# A Nanobody Against an MmcQ/YjbR Family Protein: A Worked Example in Substitution

The target is an MmcQ/YjbR family DNA-binding protein from Corynebacterium, and the sequence used may be one domain of it: MMDGSGIYAVARQRAGEMLGSQAQRPFGPDWEVFKVCGKVFLLLTAVTGQEQMIVKADPEDGQALRQQYPFIVPGYHMNKKHWVSVYPHGELQQQLIEELVTDSYRLVVEKLPRAQRPIYPEVLR

The starting binder is a nanobody, numbered like the target sequentially along the chain shown: DVQLVESGGGLVQPGGSLRLSCAASESFPIIIRMAWYRQGPGEQRELVAVIFSGNFTFYADSVKGRFTISRDNAKNMVYLLMSNLRPEDTAVYYCNRGSTGPWGQGTQVTVSS

This is the structural model for those sequences.
Amino acid sequence: MMDGSGIYAVARQRAGEMLGSQAQRPFGPDWEVFKVCGKVFLLLTAVTGQEQMIVKADPEDGQALRQQYPFIVPGYHMNKKHWVSVYPHGELQQQLIEELVTDSYRLVVEKLPRAQRPIYPEVLR
Amino acid sequence: DVQLVESGGGLVQPGGSLRLSCAASESFPIIIRMAWYRQGPGEQRELVAVIFSGNFTFYADSVKGRFTISRDNAKNMVYLLMSNLRPEDTAVYYCNRGSTGPWGQGTQVTVSS
């Protein structure tokens, strides 16, 4: 049972655990954005009328996730091919939020030049 | 670089089952996301199943309810249990971390009556 405040709490906690993660509000008070090395991997907003988190996903993963879960839709205000939005829903589990945030971070970090990547002995222990 | 080696393919009748394995050539310090993909004759490679590090899983619609992805992190293994196989599941199956290469040789699955 995951409501909007629950999504934010879980997403913030997991994003804060990611090495080099920084929270910012570059688009004003309605958007909370998490970045690694200047690149966004998580956005939190309620401008659509309900709380949501927005994360990067492999395009085929995003398609499969949207087909499997009614509370996952194309990313609001972001490239729809690479981003998904997750809304509060009774079937949304904490573990799914955590895994999606972590995978978005991985996708962003993997595109950084190797010399710029945060050094993790083990990212997901 | 760590190599991923697929195995367990074969010839099977419709309705049959197979279990595919994906072995790392050496230990990974981190296994974040693993996935199975397949490429049928004359087709583009497509996603089949994904497993995240915490054992969360999801599937392409075409295989949902019939295939199960799993992993054994201690052995650096990822598995795909395929049940109720159909001729359209005939393909070379690959495991990979992402949707882009490099790809291994894969393992052939042929479903034929």

Nothing here was measured in a laboratory: the structures are models, and each effect was called from a structure prediction model's own score of the interface.

1. The first round paired F to K at position 52 with F to I at position 56, both in the binder's CDR2. F52 lay against the target's E99, L100 and D103, while F56 rested on its Y69 and L96. The pair is predicted to be strongly deleterious, and the starting design remained the running best. The model could not place this variant with confidence, so there were no new contacts to compare. A likely reason is the loss of two aromatic rings from a partly greasy surface.

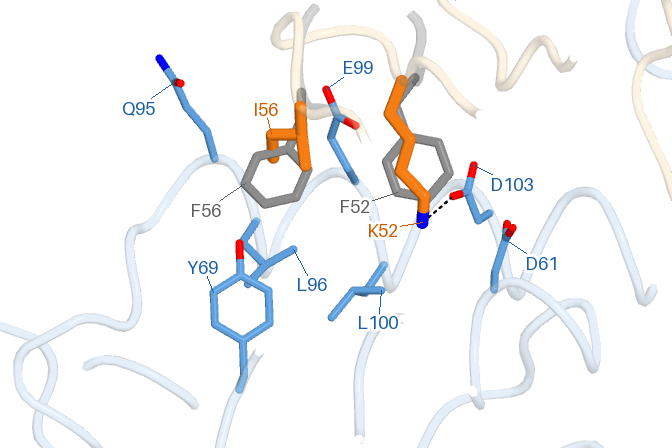
Close-up of F52K and F56I near target residues Y69, L96, E99, L100 and D103, with the old side chains gray, the new ones orange and the target's residues blue. Only one of the repeated predictions is pictured each time, with dashes for its possible hydrogen bonds; the text follows the consensus of the predictions, so the two can differ.

2. Next came G to A at position 54 and F to A at position 56, again in CDR2. G54 made backbone hydrogen bonds to the target's Q95 and E99, and F56 covered Y69 and L96. The calculation strongly disfavored the pair, so the running best stood. No reliable placement emerged. Alanine is much smaller than phenylalanine, so lost packing at position 56 may have contributed, but the round cannot separate the two substitutions.

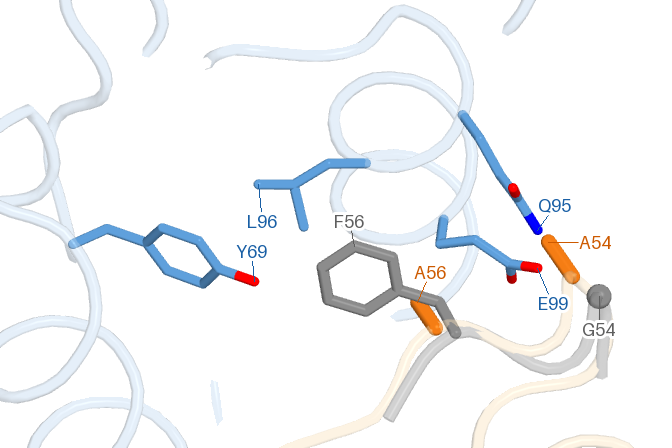
Close-up of G54A and F56A, laid onto the earlier design's pose, near target residues Y69, Q95, L96 and E99.

3. This round moved to CDR1, with P to S at position 29 and I to N at position 32. P29 had no steady contact with the target; I32 lay against the target's R106. Computed binding went up plainly, and the pair was carried forward as the new running best. N32 now sat against T102, a polar neighbor that probably suits asparagine better than a greasy side chain would. Two contacts were lost: R33 no longer packed against R106, and G54 gave up its backbone hydrogen bond to Q95. The gain belongs to the pair, since neither substitution was tried alone.

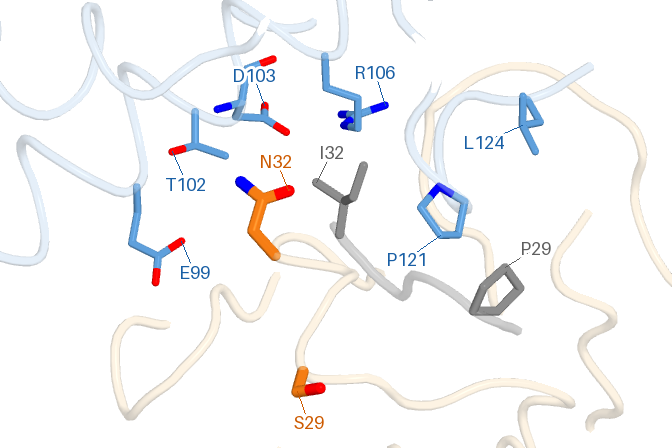
Close-up of P29S and I32N near target residues E99, T102, D103 and R106.

4. I to L at position 31 was combined with F to S at position 56. In the running best, I31 only grazed the target's E122, and F56 packed against Q93, Q95 and L96. Predicted affinity fell sharply, and the running best was kept. Yet S56 formed side-chain hydrogen bonds to Q95 and E99 and a backbone one to E99. G54 and N55 also gained backbone hydrogen bonds, to Q95 and E99 respectively, while S53 lost its bond to E99 and L31 shifted to the edge of R106. These contacts do not explain so large a drop.

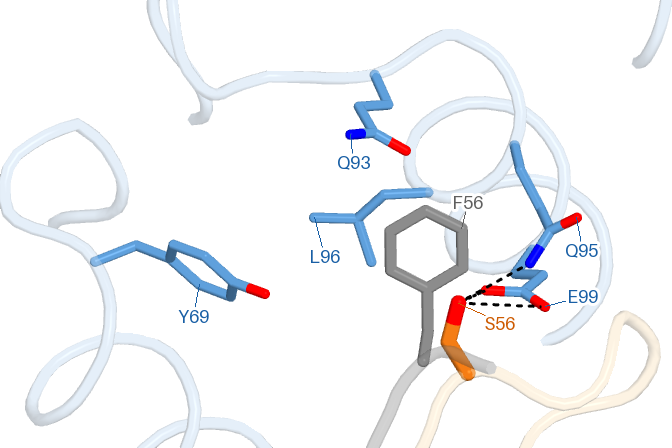
Close-up of F56S, from the pair with I31L, near target residues Y69, Q93, Q95, L96 and E99.

5. F to S at position 56 appeared again, this time with F to Y at position 52. F52 packed against the target's E99, L100 and D103, and F56 against Q93, Q95 and L96. The pair is predicted to be beneficial, by a plain margin, and it became the new running best. Y52 kept the old contacts and added L96, while S56 hydrogen-bonded to E99. The side chain of N32 gained a hydrogen bond to the backbone of E99, and S53 lost its own bond to that residue. Tyrosine probably suits this mixed surface because it keeps an aromatic ring and adds a polar group. Serine at position 56 was evidently tolerable in this company, though its separate effect is unknown.

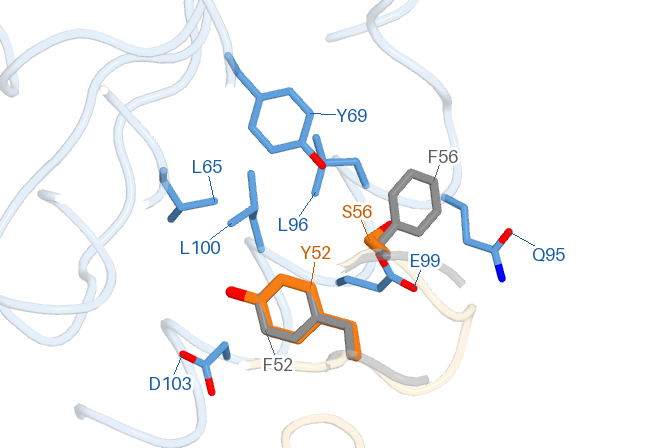
Close-up of F52Y and F56S near target residues L96, E99, L100 and D103.

6. F to W at position 58, in CDR2, was joined by G to Q at position 98, in CDR3. F58 packed against the target's D61, A64 and L65; G98 lay at the margin of R106. The calculation disfavored the change heavily, leaving the running best in place. The variant had no trustworthy placement. Both new side chains are larger than the old ones, so crowding is a reasonable suspicion.

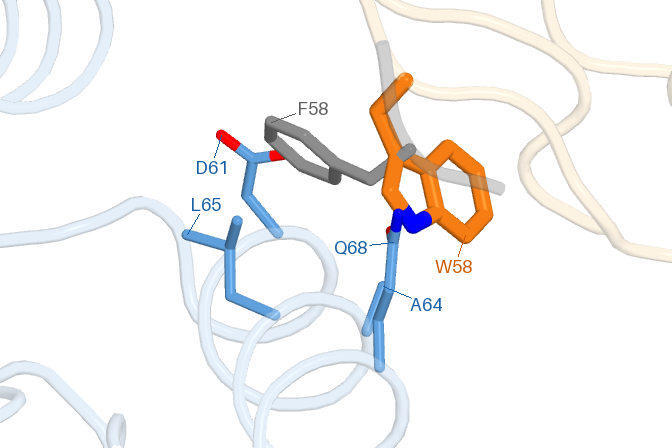
Close-up of F58W, from the pair with G98Q, near target residues D61, A64, L65 and Q68.

7. Here R to N at position 33 accompanied G to N at position 54. R33 made salt bridges with the target's D58 and D61 and packed against D103, despite having the like-charged R106 close by. G54 held a backbone hydrogen bond to E99. Predicted affinity fell by a large amount, and the running best did not change. The model settled on no dependable arrangement. Asparagine carries no charge, so losing the salt bridges is a probable part of the cost.

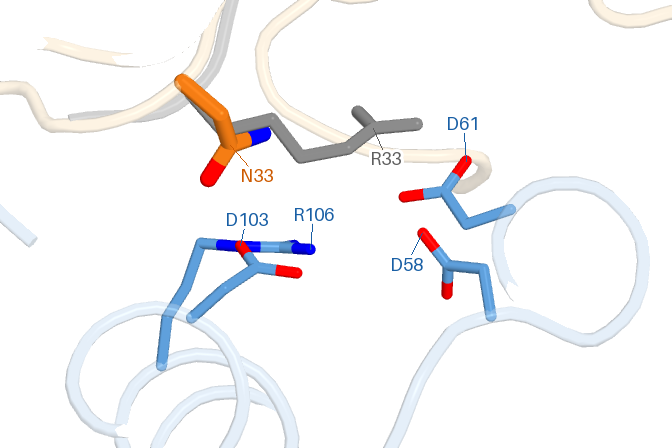
Close-up of R33N, from the pair with G54N, laid onto the earlier design's pose near target residues D58, D61, D103 and R106.

8. S to E at position 29 was tried with F to L at position 58. S29 had no steady contact with the target, and F58 packed against D61, A64 and L65. The result is predicted to be neutral, so the running best was retained. L58 kept all three contacts, and E29 still made none. Elsewhere, N55 gained a backbone hydrogen bond to E99, and Y52 lost its packing against L96 and L100. Leucine, also greasy, is likely an adequate stand-in for phenylalanine here.

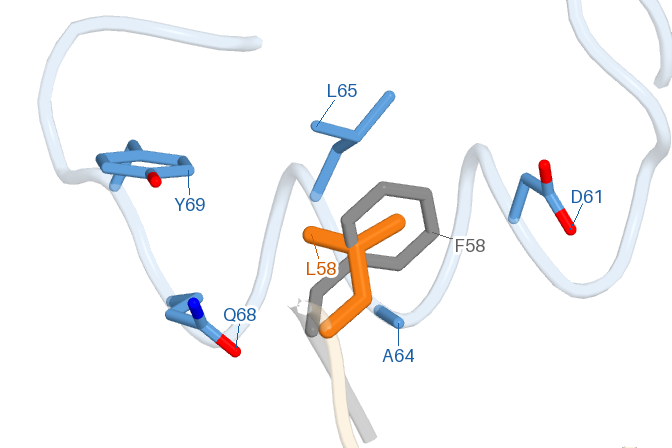
Close-up of F58L, from the pair with S29E, near target residues D61, A64, L65, Q68 and Y69.

9. Two conservative substitutions followed: F to L at position 28 in CDR1 and V to L at position 50 in CDR2. F28 had no steady contact with the target, while V50 just reached D61. Computed binding stayed about level, and the running best was not replaced. L50 now packed against D61, and L28 remained without a contact. F58 gave up D61 but gained Y69 and L96. All the side chains involved are greasy, which may be why the exchange made so little difference.

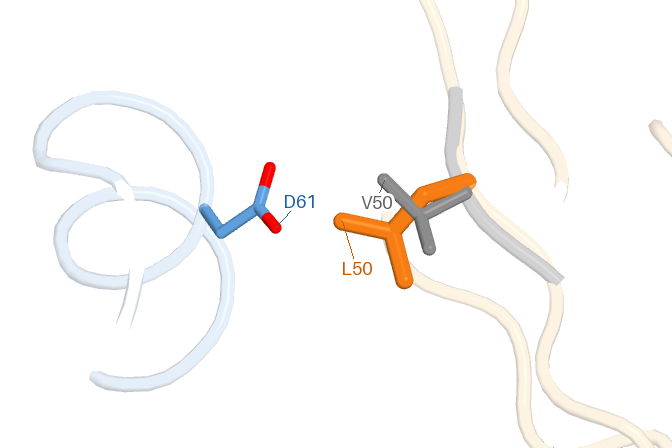
Close-up of V50L, from the pair with F28L, near target residue D61.

10. S to L at position 29 was paired with G to V at position 98. S29 had no steady contact, and G98 sat at the fringe of the target's R106. The pair is predicted to be severely deleterious, and the running best held. Without a confident placement, the contacts cannot say why. One possibility is that position 98 has little room for a side chain, since valine is bulkier than glycine.

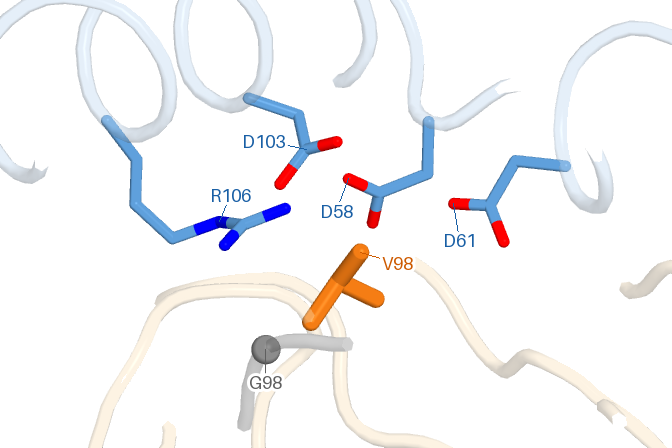
Close-up of G98V, from the pair with S29L, laid onto the earlier design's pose near target residues D58, D61, D103 and R106.

11. In this round, S to G at position 29 came with Y to I at position 52. S29 touched nothing steadily; Y52 packed against the target's L96, E99, L100 and D103. Computed binding went down steeply, and the running best survived. The predicted placement was too uncertain to read. Isoleucine is greasy but not aromatic, so the missing ring is the likelier problem.

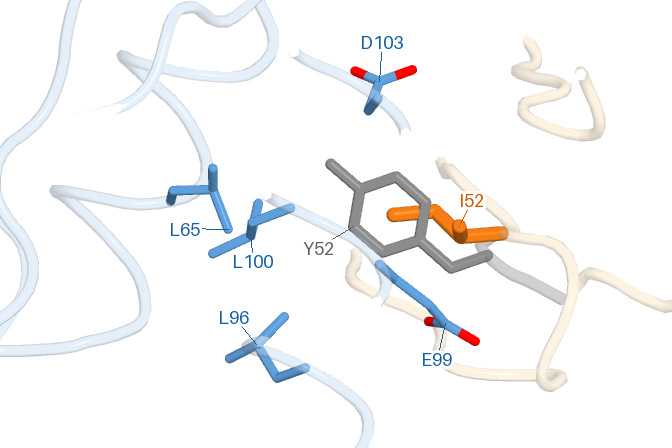
Close-up of Y52I, from the pair with S29G, near target residues L65, L96, E99, L100 and D103.

12. Y to K at position 52 was introduced with S to N at position 53. Y52 made the same four contacts as before, and S53 only brushed the target's E99. The calculation disfavored the pair by a wide margin, so nothing was carried forward. Again the model gave no firm placement. Lysine's positive charge might have been expected to suit E99 and D103, but it probably could not replace the aromatic packing.

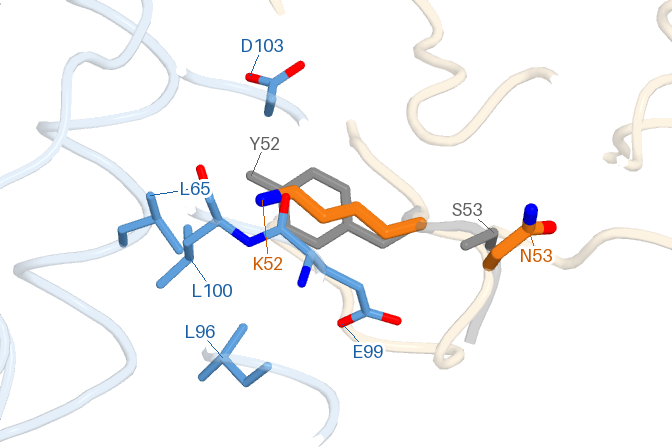
Close-up of Y52K and S53N, laid onto the earlier design's pose near target residues L96, E99, L100 and D103.

13. The neighbors T57 and F58 changed together, T to I and F to E. T57 made a backbone hydrogen bond to the target's Q68, and F58 packed against D61, A64 and L65. Predicted affinity fell greatly, and the running best stayed. No contacts could be assigned with confidence. Glutamate would put a negative charge near the negatively charged D61, a plausible source of repulsion.

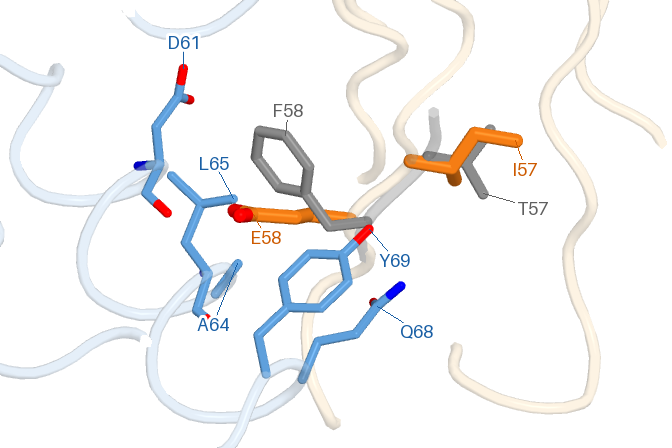
Close-up of T57I and F58E, laid onto the earlier design's pose near target residues D61, A64, L65 and Q68.

14. S to I at position 29 and G to D at position 54 made up this round. S29 had no steady contact, while G54 hydrogen-bonded through its backbone to the target's E99. The pair is predicted to be highly deleterious, and the running best was unaffected. The variant's placement was unreliable. Aspartate and E99 are both negatively charged, so repulsion may have played a part.

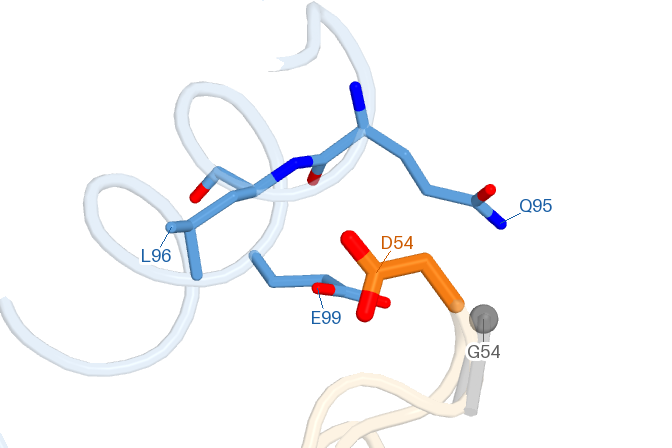
Close-up of G54D, from the pair with S29I, laid onto the earlier design's pose near target residues Q95, L96 and E99.

15. Y to M at position 52 was set beside F to W at position 58. Y52 packed against the target's L96, E99, L100 and D103, and F58 against D61, A64 and L65. The calculation came out strongly against the pair, and the running best remained. No secure placement was found. Methionine is greasy but lacks a ring, which may have weakened the contact at position 52, though the tryptophan could equally be at fault.

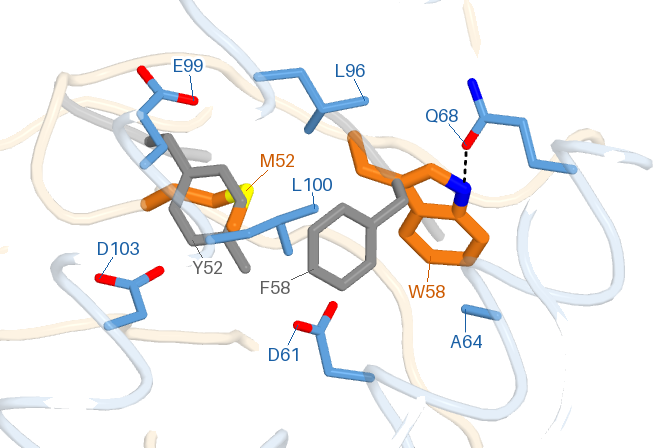
Close-up of Y52M and F58W near target residues D61, A64, L96, E99, L100 and D103.

16. S to F at position 27, in CDR1, was combined with Y to E at position 59, in CDR2. S27 had no steady contact, and Y59 only skirted the target's A64 and Q68. Computed binding dropped heavily, so the running best was kept. F27 did pack against E122, and I31 against T102, while E59 stayed near Q68 alone. In exchange, N32 lost both its hydrogen bond to the backbone of E99 and its packing against T102, and Y52 lost L96. Those losses may explain part of the fall.

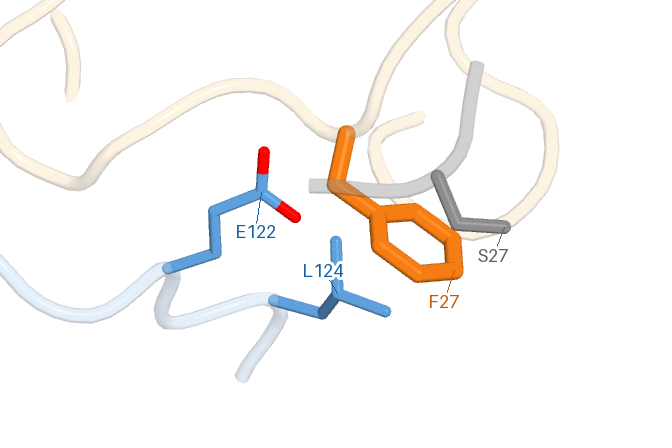
Close-up of S27F, from the pair with Y59E, near target residues E122 and L124.

17. F to H at position 28 joined Y to S at position 52. F28 had no steady contact with the target; Y52 packed against L96, E99, L100 and D103. The pair is predicted to be markedly deleterious, and the running best was left as it was. The model offered no clear placement. Serine is small and has no ring, so it probably could not fill tyrosine's role.

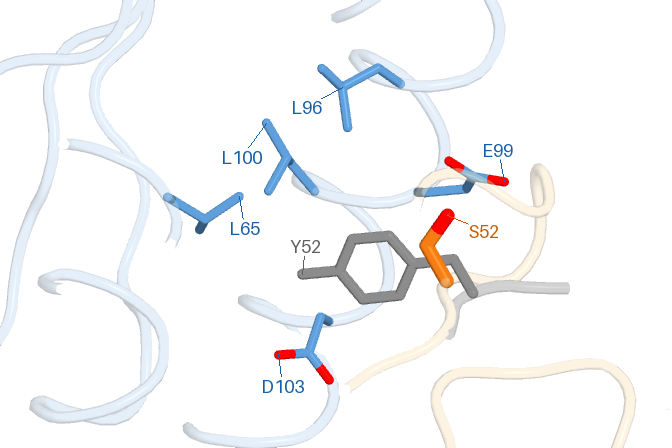
Close-up of Y52S, from the pair with F28H, laid onto the earlier design's pose near target residues L96, E99, L100 and D103.

18. S to F at position 56 was tested with F to Y at position 58. S56 hydrogen-bonded to the target's E99, and F58 packed against D61, A64 and L65. Predicted affinity fell far below that of the running best, which stood. F56 packed against A64, L65 and Q68. Y58 met E60, D61 and A64, with side-chain hydrogen bonds to both the side chain and the backbone of D61. N32 gained packing against E99, and S53 gained backbone and side-chain hydrogen bonds to it. L47 lost its backbone hydrogen bond to E60, and Y52 lost L96 and L100. The weaker hold of Y52 may have mattered, but the contacts alone do not account for the size of the drop.

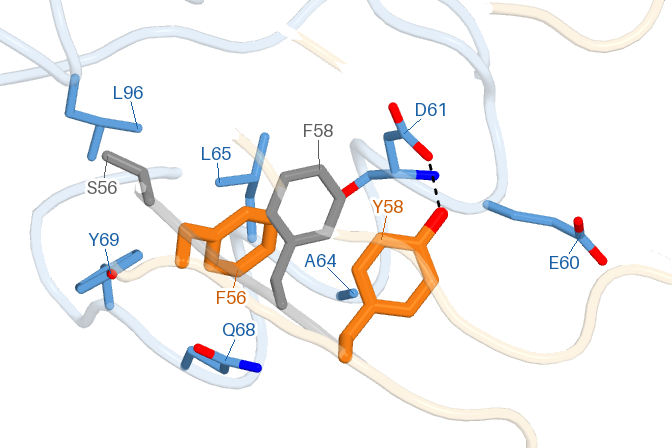
Close-up of S56F and F58Y near target residues E60, D61, A64, L65 and Q68.

19. S to K at position 27 was paired with S to K at position 56. S27 had no steady contact, and S56 hydrogen-bonded to the target's E99. The calculation strongly disfavored the pair, and the running best was unchanged. No dependable placement resulted. Lysine's charge is opposite to that of E99, so simple electrostatics does not explain the outcome.

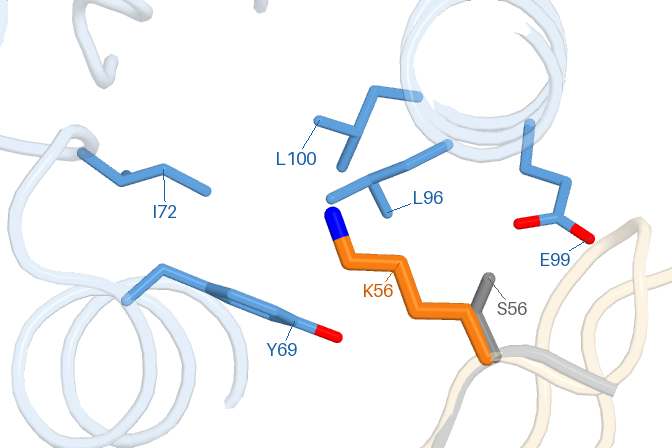
Close-up of S56K, from the pair with S27K, laid onto the earlier design's pose near target residues Y69, L96, E99 and L100.

The overall best was therefore the design from round 5, which carries P29S, I32N, F52Y and F56S and is predicted to bind far better than the start: DVQLVESGGGLVQPGGSLRLSCAASESFSIINRMAWYRQGPGEQRELVAVIYSGNSTFYADSVKGRFTISRDNAKNMVYLLMSNLRPEDTAVYYCNRGSTGPWGQGTQVTVSS

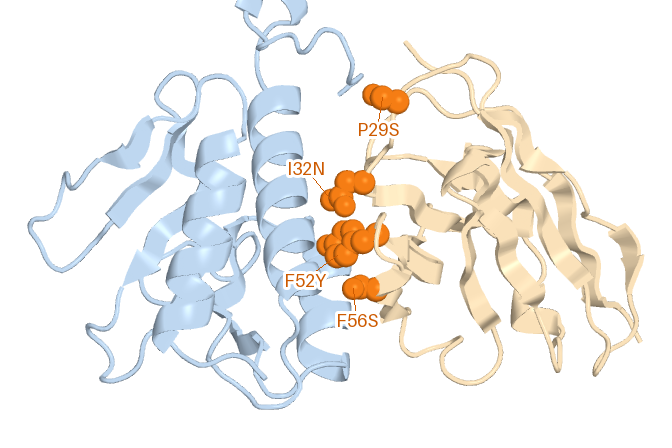
The whole complex, with the target pale blue, the binder pale orange and the side chains that differ from the start shown as orange spheres.

What the predictions favor is a binder that answers a mixed surface, where the acidic D58, D61, E99 and D103 lie among the greasy A64, L65, L96 and L100. Position 52 calls for an aromatic side chain: tyrosine served in the best design, while lysine, isoleucine, methionine and serine all appeared in pairs that fared far worse. Position 58 accepts phenylalanine or leucine; pairs bringing tryptophan, tyrosine or glutamate there did badly. Position 33 favors arginine facing D58 and D61, though its one replacement was tested alongside a change at position 54.

Glycine is the safer choice at positions 54 and 98, since every pair that replaced either one failed in the calculation. Asparagine at position 32 and serine at position 56 can serve the polar side of the interface near T102 and E99, but each was favored only with a partner, and serine at 56 also appeared in a poor pair. Positions 28, 29 and 50 tolerated some changes. The main things to avoid are losing the ring at position 52, adding negative charge beside D61 or E99, and assuming that more contacts mean stronger predicted binding.